Student: The surface this antibody Fv covers is a strand and a neighboring helix of an ETC complex I subunit from Burkholderiales.

Target: MGKYRIAACPRQLPSGQFAAQVSIASGHGSASTDRVMRFHSEFASHDAAARYAVEQGIDWVRASTRPH

Starting binder: VH: QVQLVQSGAEVKKPGSSVKVSCKSSGGSIARYWVSWVRQAPGQGLDWMGGILPDVDIVAYAQKFQGRVTISADIFSNTAYMELNSLTSEDTAVYFCARDRERNLMGVLDVWGQGTTVTVSS VL: QSALTQPPAVSGTPGQRVTISCSGSDSNIGKGNVNWYQQFPGTAPKLLIYSNNKRPSVVPDRFSGSKSGTSASLAISGLQSEDEAEYYCAALGSSLTSIVFGGGTQLTVL

The two are predicted to dock like this:
């Protein structure tokens, strides 16, 4: 049950800002597939970067399940 | 005005499974995280997992990974939690809760009334 | 048992100000927001504070929250007998796909 699992994984930059990054997984065990989406957008806080990344990941899943 | 109404109390034997329902009225669950939280007698709150129904994205607490299945039916506006291989340590009140904002998890705004599950031999 | 540490009990008298602490780590409070829940006996929890210091409109302004580093605090001013309840802090894990609760604090109004 549940096709996808999603996790924000922001990366702190030397500037002190955070780069947005999200992992999206499907499947289980050795049949699991993972993808990481990295974004150029930078954020002042870990929370802001994480929220942006999760929204983008959800949008990707939503687009990937549409009929067209 | 959103309300979550959960299924009734259950008495279960060790080794069996329980499935609790959580029906929303006054608002859709489709684009909101719905979480499941349990509370053993005299104990604190313990997050079990959640679902974002329209995209079928799930998250599970590591402690419950492999024993819990969370699902939703957007048509009936209902979320479900199934817990397998029950032991007496699973005796608790099980709550569902819907997040405050679309898409993002974290702020459990609307809560169901709770479902008491008693596991005894 | 709890990733977030709260005192098990606090007490106060009507009209006083009490605080409830919540201690976490860099992996939860340090990276994200803290929420607070109020629970009366035999009932479901109720959202009291979200995003560290924001109140739902139905919550009186004598409840306030703050966060500093890896710790958070709930303050209740003008304490009333109806405030006697269990209080839980909660935070997201750094990936935004898990919620951790504190162990709970029983507030007694003497």
């Amino acid at each position: 049950m549940g096709k996808y699992r999603i996790a924000a994984c922001p990366r702190q930059l030397p500037s002190g800002q955070f780069a947005a990054q999200v992992s999206i997984a499907s499947g289980h065990g050795s049949a699991s597939t993972d993808r990481v989406m990295r974004f150029h957008s930078e954020f002042a806080s870990h929370d802001a970067a994480a929220r942006y990344a999760v929204e983008q990941g959800i949008d990707w899943v939503r687009a990937s399940t549409r009929p067209h | 005005q959103v309300q979550l109404v959960q299924s009734g109390a259950e008495v279960k034997k060790p080794g069996s499974s329980v499935k609790v329902s959580c029906k929303s009225s006054g608002g859709s669950i489709a684009r909101y995280w719905v979480s499941w939280v349990r509370q053993a007698p005299g104990q604190g709150l313990d997050w079990m997992g959640g679902i974002l129904p329209d995209v079928d994205i799930v998250a599970y607490a590591q402690k419950f990974q492999g024993r819990v299945t969370i699902s939703a039916d957007i048509f009936s506006n209902t979320a479900y939690m199934e817990l397998n291989s029950l032991t007496s340590e699973d005796t608790a009140v099980y709550f569902c809760a819907r997040d405050r904002e679309r898409n993002l998890m974290g702020v459990l705004d609307v809560w169901g009334q709770g479902t008491t599950v008693t596991v005894s031999s | 048992q709890s990733a977030l540490t709260q005192p098990p009990a606090v007490s106060g008298t009507p009209g006083q100000r009490v605080t409830i602490s919540c201690s976490g780590s860099d992996s939860n409070i340090g990276k994200g927001n803290v929420n607070w829940y109020q629970q009366f006996p035999g009932t479901a929890p109720k959202l009291l504070i979200y995003s560290n210091n924001k109140r739902p409109s139905v919550v009186p302004d004598r409840f306030s929250g703050s966060k500093s580093g890896t710790s958070a605090s709930l303050a209740i001013s003008g304490l009333q007998s109806e405030d006697e309840a269990e209080y839980y802090c909660a935070a997201l894990g750094s990936s935004l796909t898990s919620i951790v609760f504190g162990g709970g604090t029983q507030l007694t109004v003497l």

How do they meet?

Tutor: Every structure and outcome here is a prediction, with no binding measurement behind it. Binder residues are marked HC or LC for heavy or light chain and numbered sequentially along each; unmarked residues are the target's. HC V58 and LC S95 pair backbones with the strand at Y4 and A8, while other loop residues follow the helix from H46 to R62.

Student: What does HC V58T + LC L96F do?

Tutor: It is predicted to be helpful and becomes the parent sequence. Threonine keeps the Y4 pairing and adds a hydrogen bond to the G2 backbone. Phenylalanine lies against D47 and A50, where leucine meets A50, R51 and V54. Either mutation could be responsible.

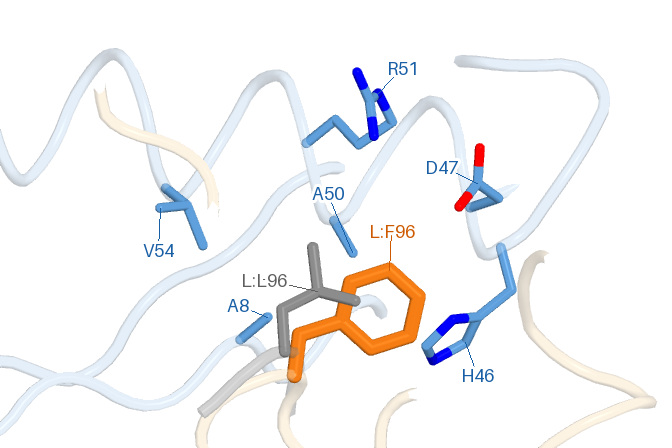
LC L96F near D47, A50, R51 and V54, with the old side chain gray, the new orange and the target blue. Only one of the repeated predictions is pictured each time, with dashes for its possible hydrogen bonds; the description keeps to bonds found in a majority of the models.

Student: And HC V55W + HC D56Y + HC L104Y?

Tutor: This variant is computed to be very unfavorable. It has no reliable pose, so its contacts are unknown. The larger aromatics may crowd the sites their predecessors occupy, near V61, K3 and E55.

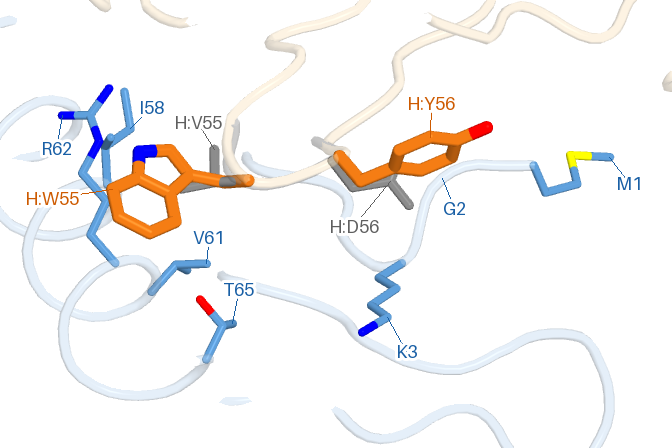
HC V55W + HC D56Y overlaid on the earlier pose, near G2, K3, V61 and R62.

Student: How about HC V55I + LC G32L + LC G93D?

Tutor: Predicted to be helpful, these are carried forward. Isoleucine retains valine's contacts with V61 and R62 and also reaches I58, plausibly covering more nonpolar surface. LC L32 only grazes the target and LC D93 makes no lasting contact, though LC N33 gains a hydrogen bond to D47.

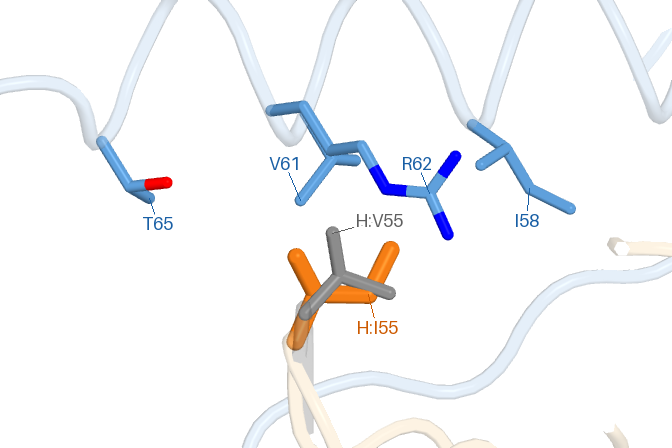
HC V55I beside I58, V61 and R62.

Student: What happens with LC S94D + LC S95V?

Tutor: The pair is predicted to be harmful. Backbone bonds to H46 and A8 persist, and valine adds packing against A8, but HC D56 loses hydrogen bonds to K3 and Y4. The fit along the strand may shift.

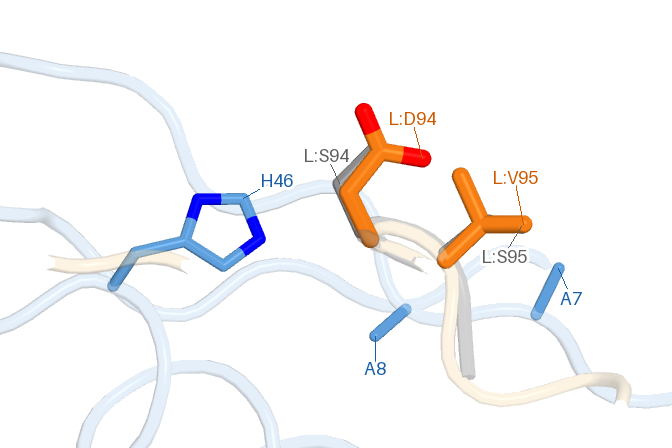
LC S94D + LC S95V near A7, A8 and H46.

Student: And HC W33Y + LC I99V?

Tutor: This is computed to be favorable, and both join the parent sequence. Tyrosine brushes I6, whereas tryptophan has no stable contact; LC position 99 has none either way. The contacts do not explain the gain.

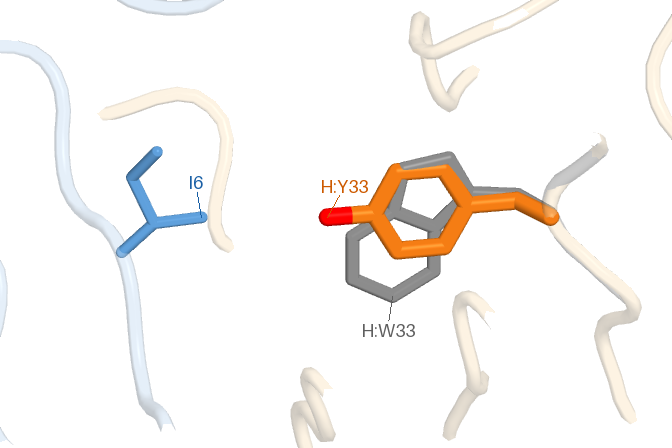
HC W33Y beside I6.

Student: What about HC R31W + LC S94A?

Tutor: It is predicted to be harmless but no better, so the parent sequence stays. Tryptophan removes a positive charge near R62 but loses most of the packing there, perhaps an even trade. Alanine keeps the H46 bond, which needs only backbone.

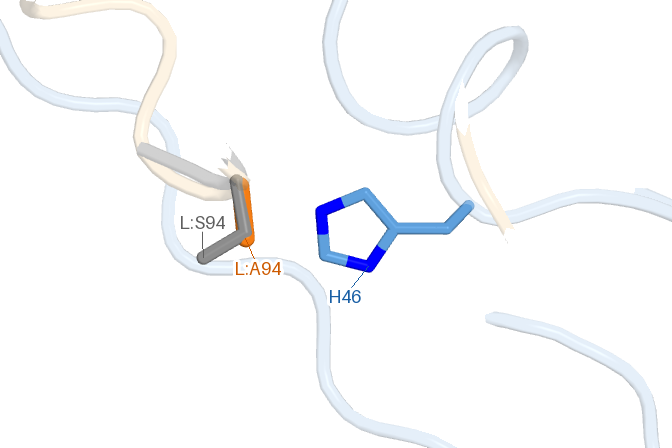
LC S94A beside H46.

Student: How does HC Y33L + LC K31S fare?

Tutor: The prediction is strongly harmful, with no dependable pose. The variant removes the lysine resting on H46 and the tyrosine near I6, and their effects cannot be separated.

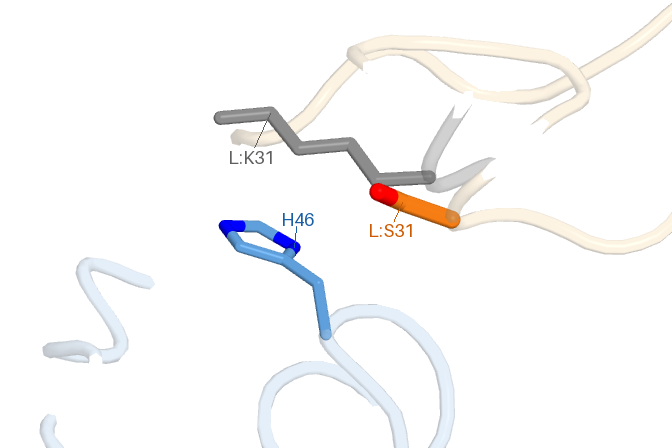
LC K31S beside H46.

Student: And HC R31K + HC T58V?

Tutor: Together they are computed to be unfavorable. Lysine sits against R62 much as arginine does, while valine lacks the hydroxyl that bonds to G2. That lost bond is the likelier cause.

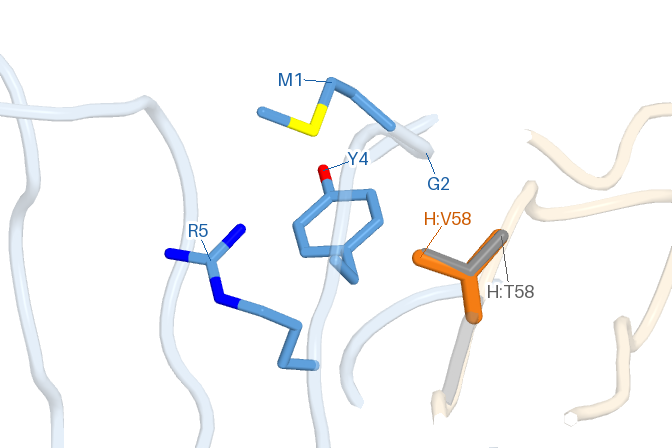
HC T58V near G2 and Y4.

Student: What does HC L52I + LC N33D do?

Tutor: It is predicted to be harmful. Isoleucine loses most of leucine's contact with I58. Aspartate gains a salt bridge to R51 but puts negative charge beside D47, the asparagine's hydrogen-bond partner. Repulsion or looser packing may outweigh the bridge.

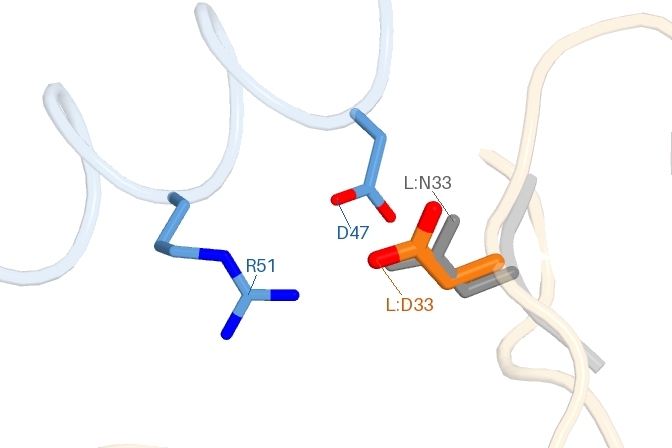
LC N33D with D47 and R51.

Student: And HC D54I + LC F96L?

Tutor: This is computed to be highly unfavorable, and no trustworthy pose emerges. Isoleucine cannot form aspartate's salt bridge with R62, and the ring nestled between A8 and the helix is gone. Since the starting design docks with LC L96, suspicion falls more on the missing bridge.

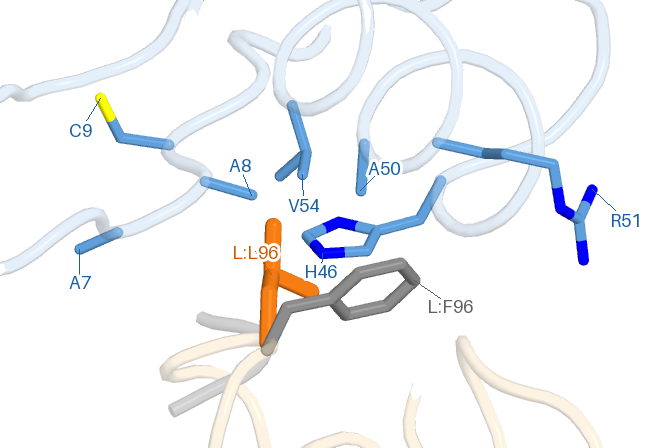
LC F96L overlaid on the earlier pose, near A8, A50, R51 and V54.

Student: How about HC R102G + LC T97E?

Tutor: They are predicted to be very harmful. Glycine removes a like charge near R62, and glutamate touches A7 as threonine does, but HC N103 loses its hydrogen bond to E55. Glycine may loosen that loop.

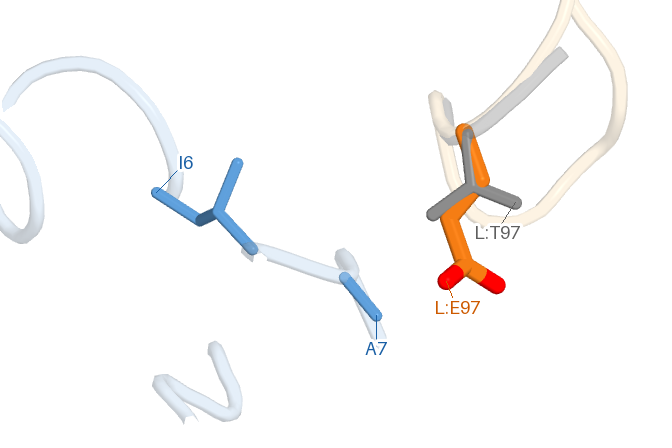
LC T97E beside I6 and A7.

Student: What of HC D56F + HC L104V + LC F96H?

Tutor: The combination is computed to be strongly unfavorable. HC F56 keeps the backbone pairing but loses aspartate's hydrogen bond to the K3 backbone. The shorter valine scarcely reaches R51 and E55. Histidine bonds to D47 but gives up A8 and V54. Any of these losses could contribute.

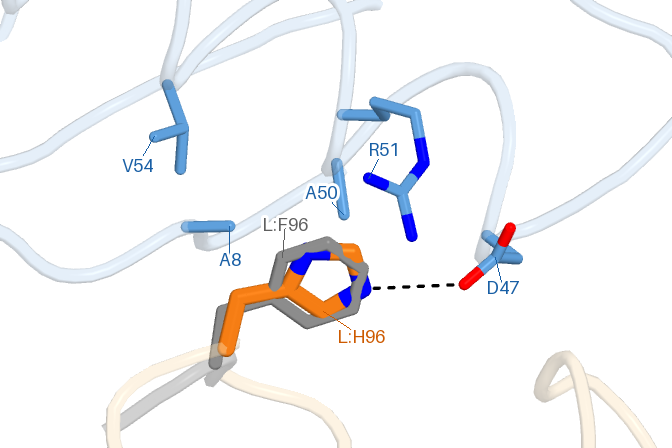
LC F96H among A8, D47, A50, R51 and V54.

Student: And HC I55W + LC L32M + LC S94N?

Tutor: This variant is predicted to be severely harmful and cannot be placed reliably. Both variants containing HC W55 behave this way, suggesting tryptophan is too bulky for isoleucine's place against I58, V61 and R62. The LC mutations near H46 may also matter.

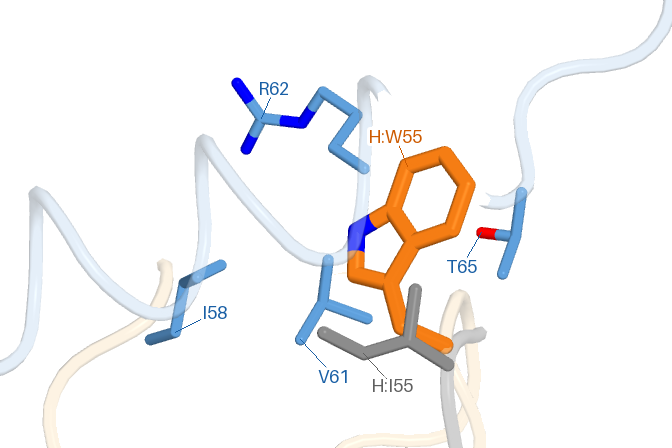
HC I55W near I58, V61, R62 and T65.

Student: What comes of HC T58Y + HC N103Q?

Tutor: The computed effect is very unfavorable. Tyrosine spreads from G2 to R5 and bonds to R5, but forfeits the G2 hydrogen bond. Glutamine keeps asparagine's bonds to E55 and R62, while HC I55 loses I58. Longer side chains may displace their neighbors.

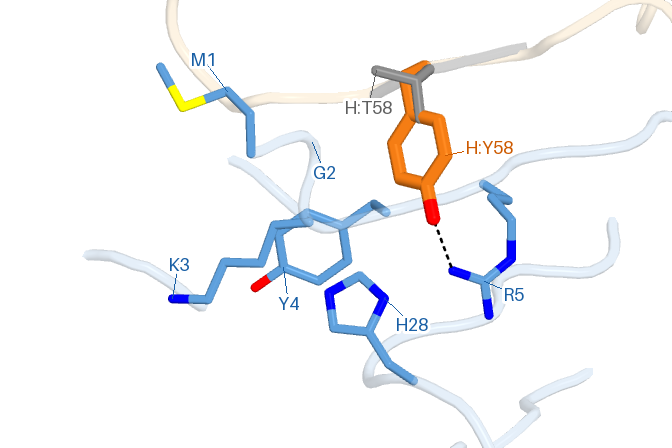
HC T58Y along G2, K3, Y4 and R5.

Student: And HC D54E + LC F96Y?

Tutor: These are predicted to be very harmful. Glutamate preserves the R62 salt bridge, though its length may strain the fit. Tyrosine bonds to D47 but leaves R51 and V54, and LC S94 loses its H46 bond. The hydroxyl may pull the ring out of position.

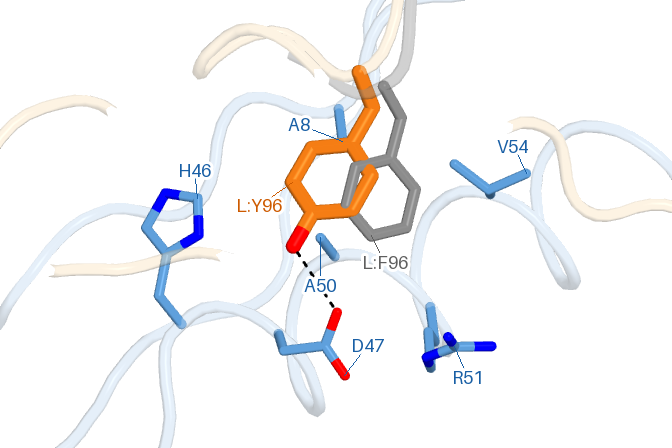
LC F96Y among A8, H46, D47, R51 and V54.

Student: Which design is best overall?

Tutor: The one carrying HC W33Y + HC V55I + HC V58T + LC G32L + LC G93D + LC L96F + LC I99V. It is computed to be far more favorable than the start, with a confidently modelled interface.

Its sequence: VH: QVQLVQSGAEVKKPGSSVKVSCKSSGGSIARYYVSWVRQAPGQGLDWMGGILPDIDITAYAQKFQGRVTISADIFSNTAYMELNSLTSEDTAVYFCARDRERNLMGVLDVWGQGTTVTVSS VL: QSALTQPPAVSGTPGQRVTISCSGSDSNIGKLNVNWYQQFPGTAPKLLIYSNNKRPSVVPDRFSGSKSGTSASLAISGLQSEDEAEYYCAALDSSFTSVVFGGGTQLTVL

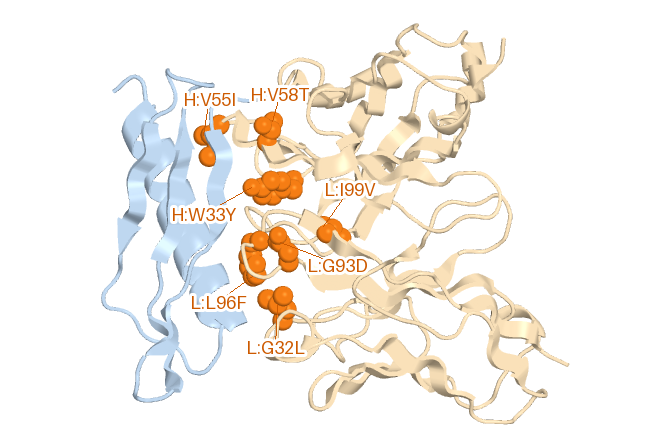
The final complex, with the target pale blue, the binder pale orange and mutated side chains as orange spheres.

Student: What does this target want from a binder?

Tutor: The mutations come in groups, so individual preferences are inferences. Along the strand, the predictions favor backbone pairing through HC D56, HC T58 and LC S95, with the first two also bonding to target backbone through short polar side chains. On the helix, they favor aliphatic HC L52 and HC I55 around I58, HC L104 against R51 and E55, and a nonpolar ring at LC F96. Compact polar partners complete the fit: HC D54 for R62, HC N103 for E55 and R62, and neutral LC N33 for D47.

They disfavor bulky aromatics at HC positions 55, 56 and 58, polar rings at LC position 96, negative charge beside D47, and lengthening polar side chains that already reach their partners.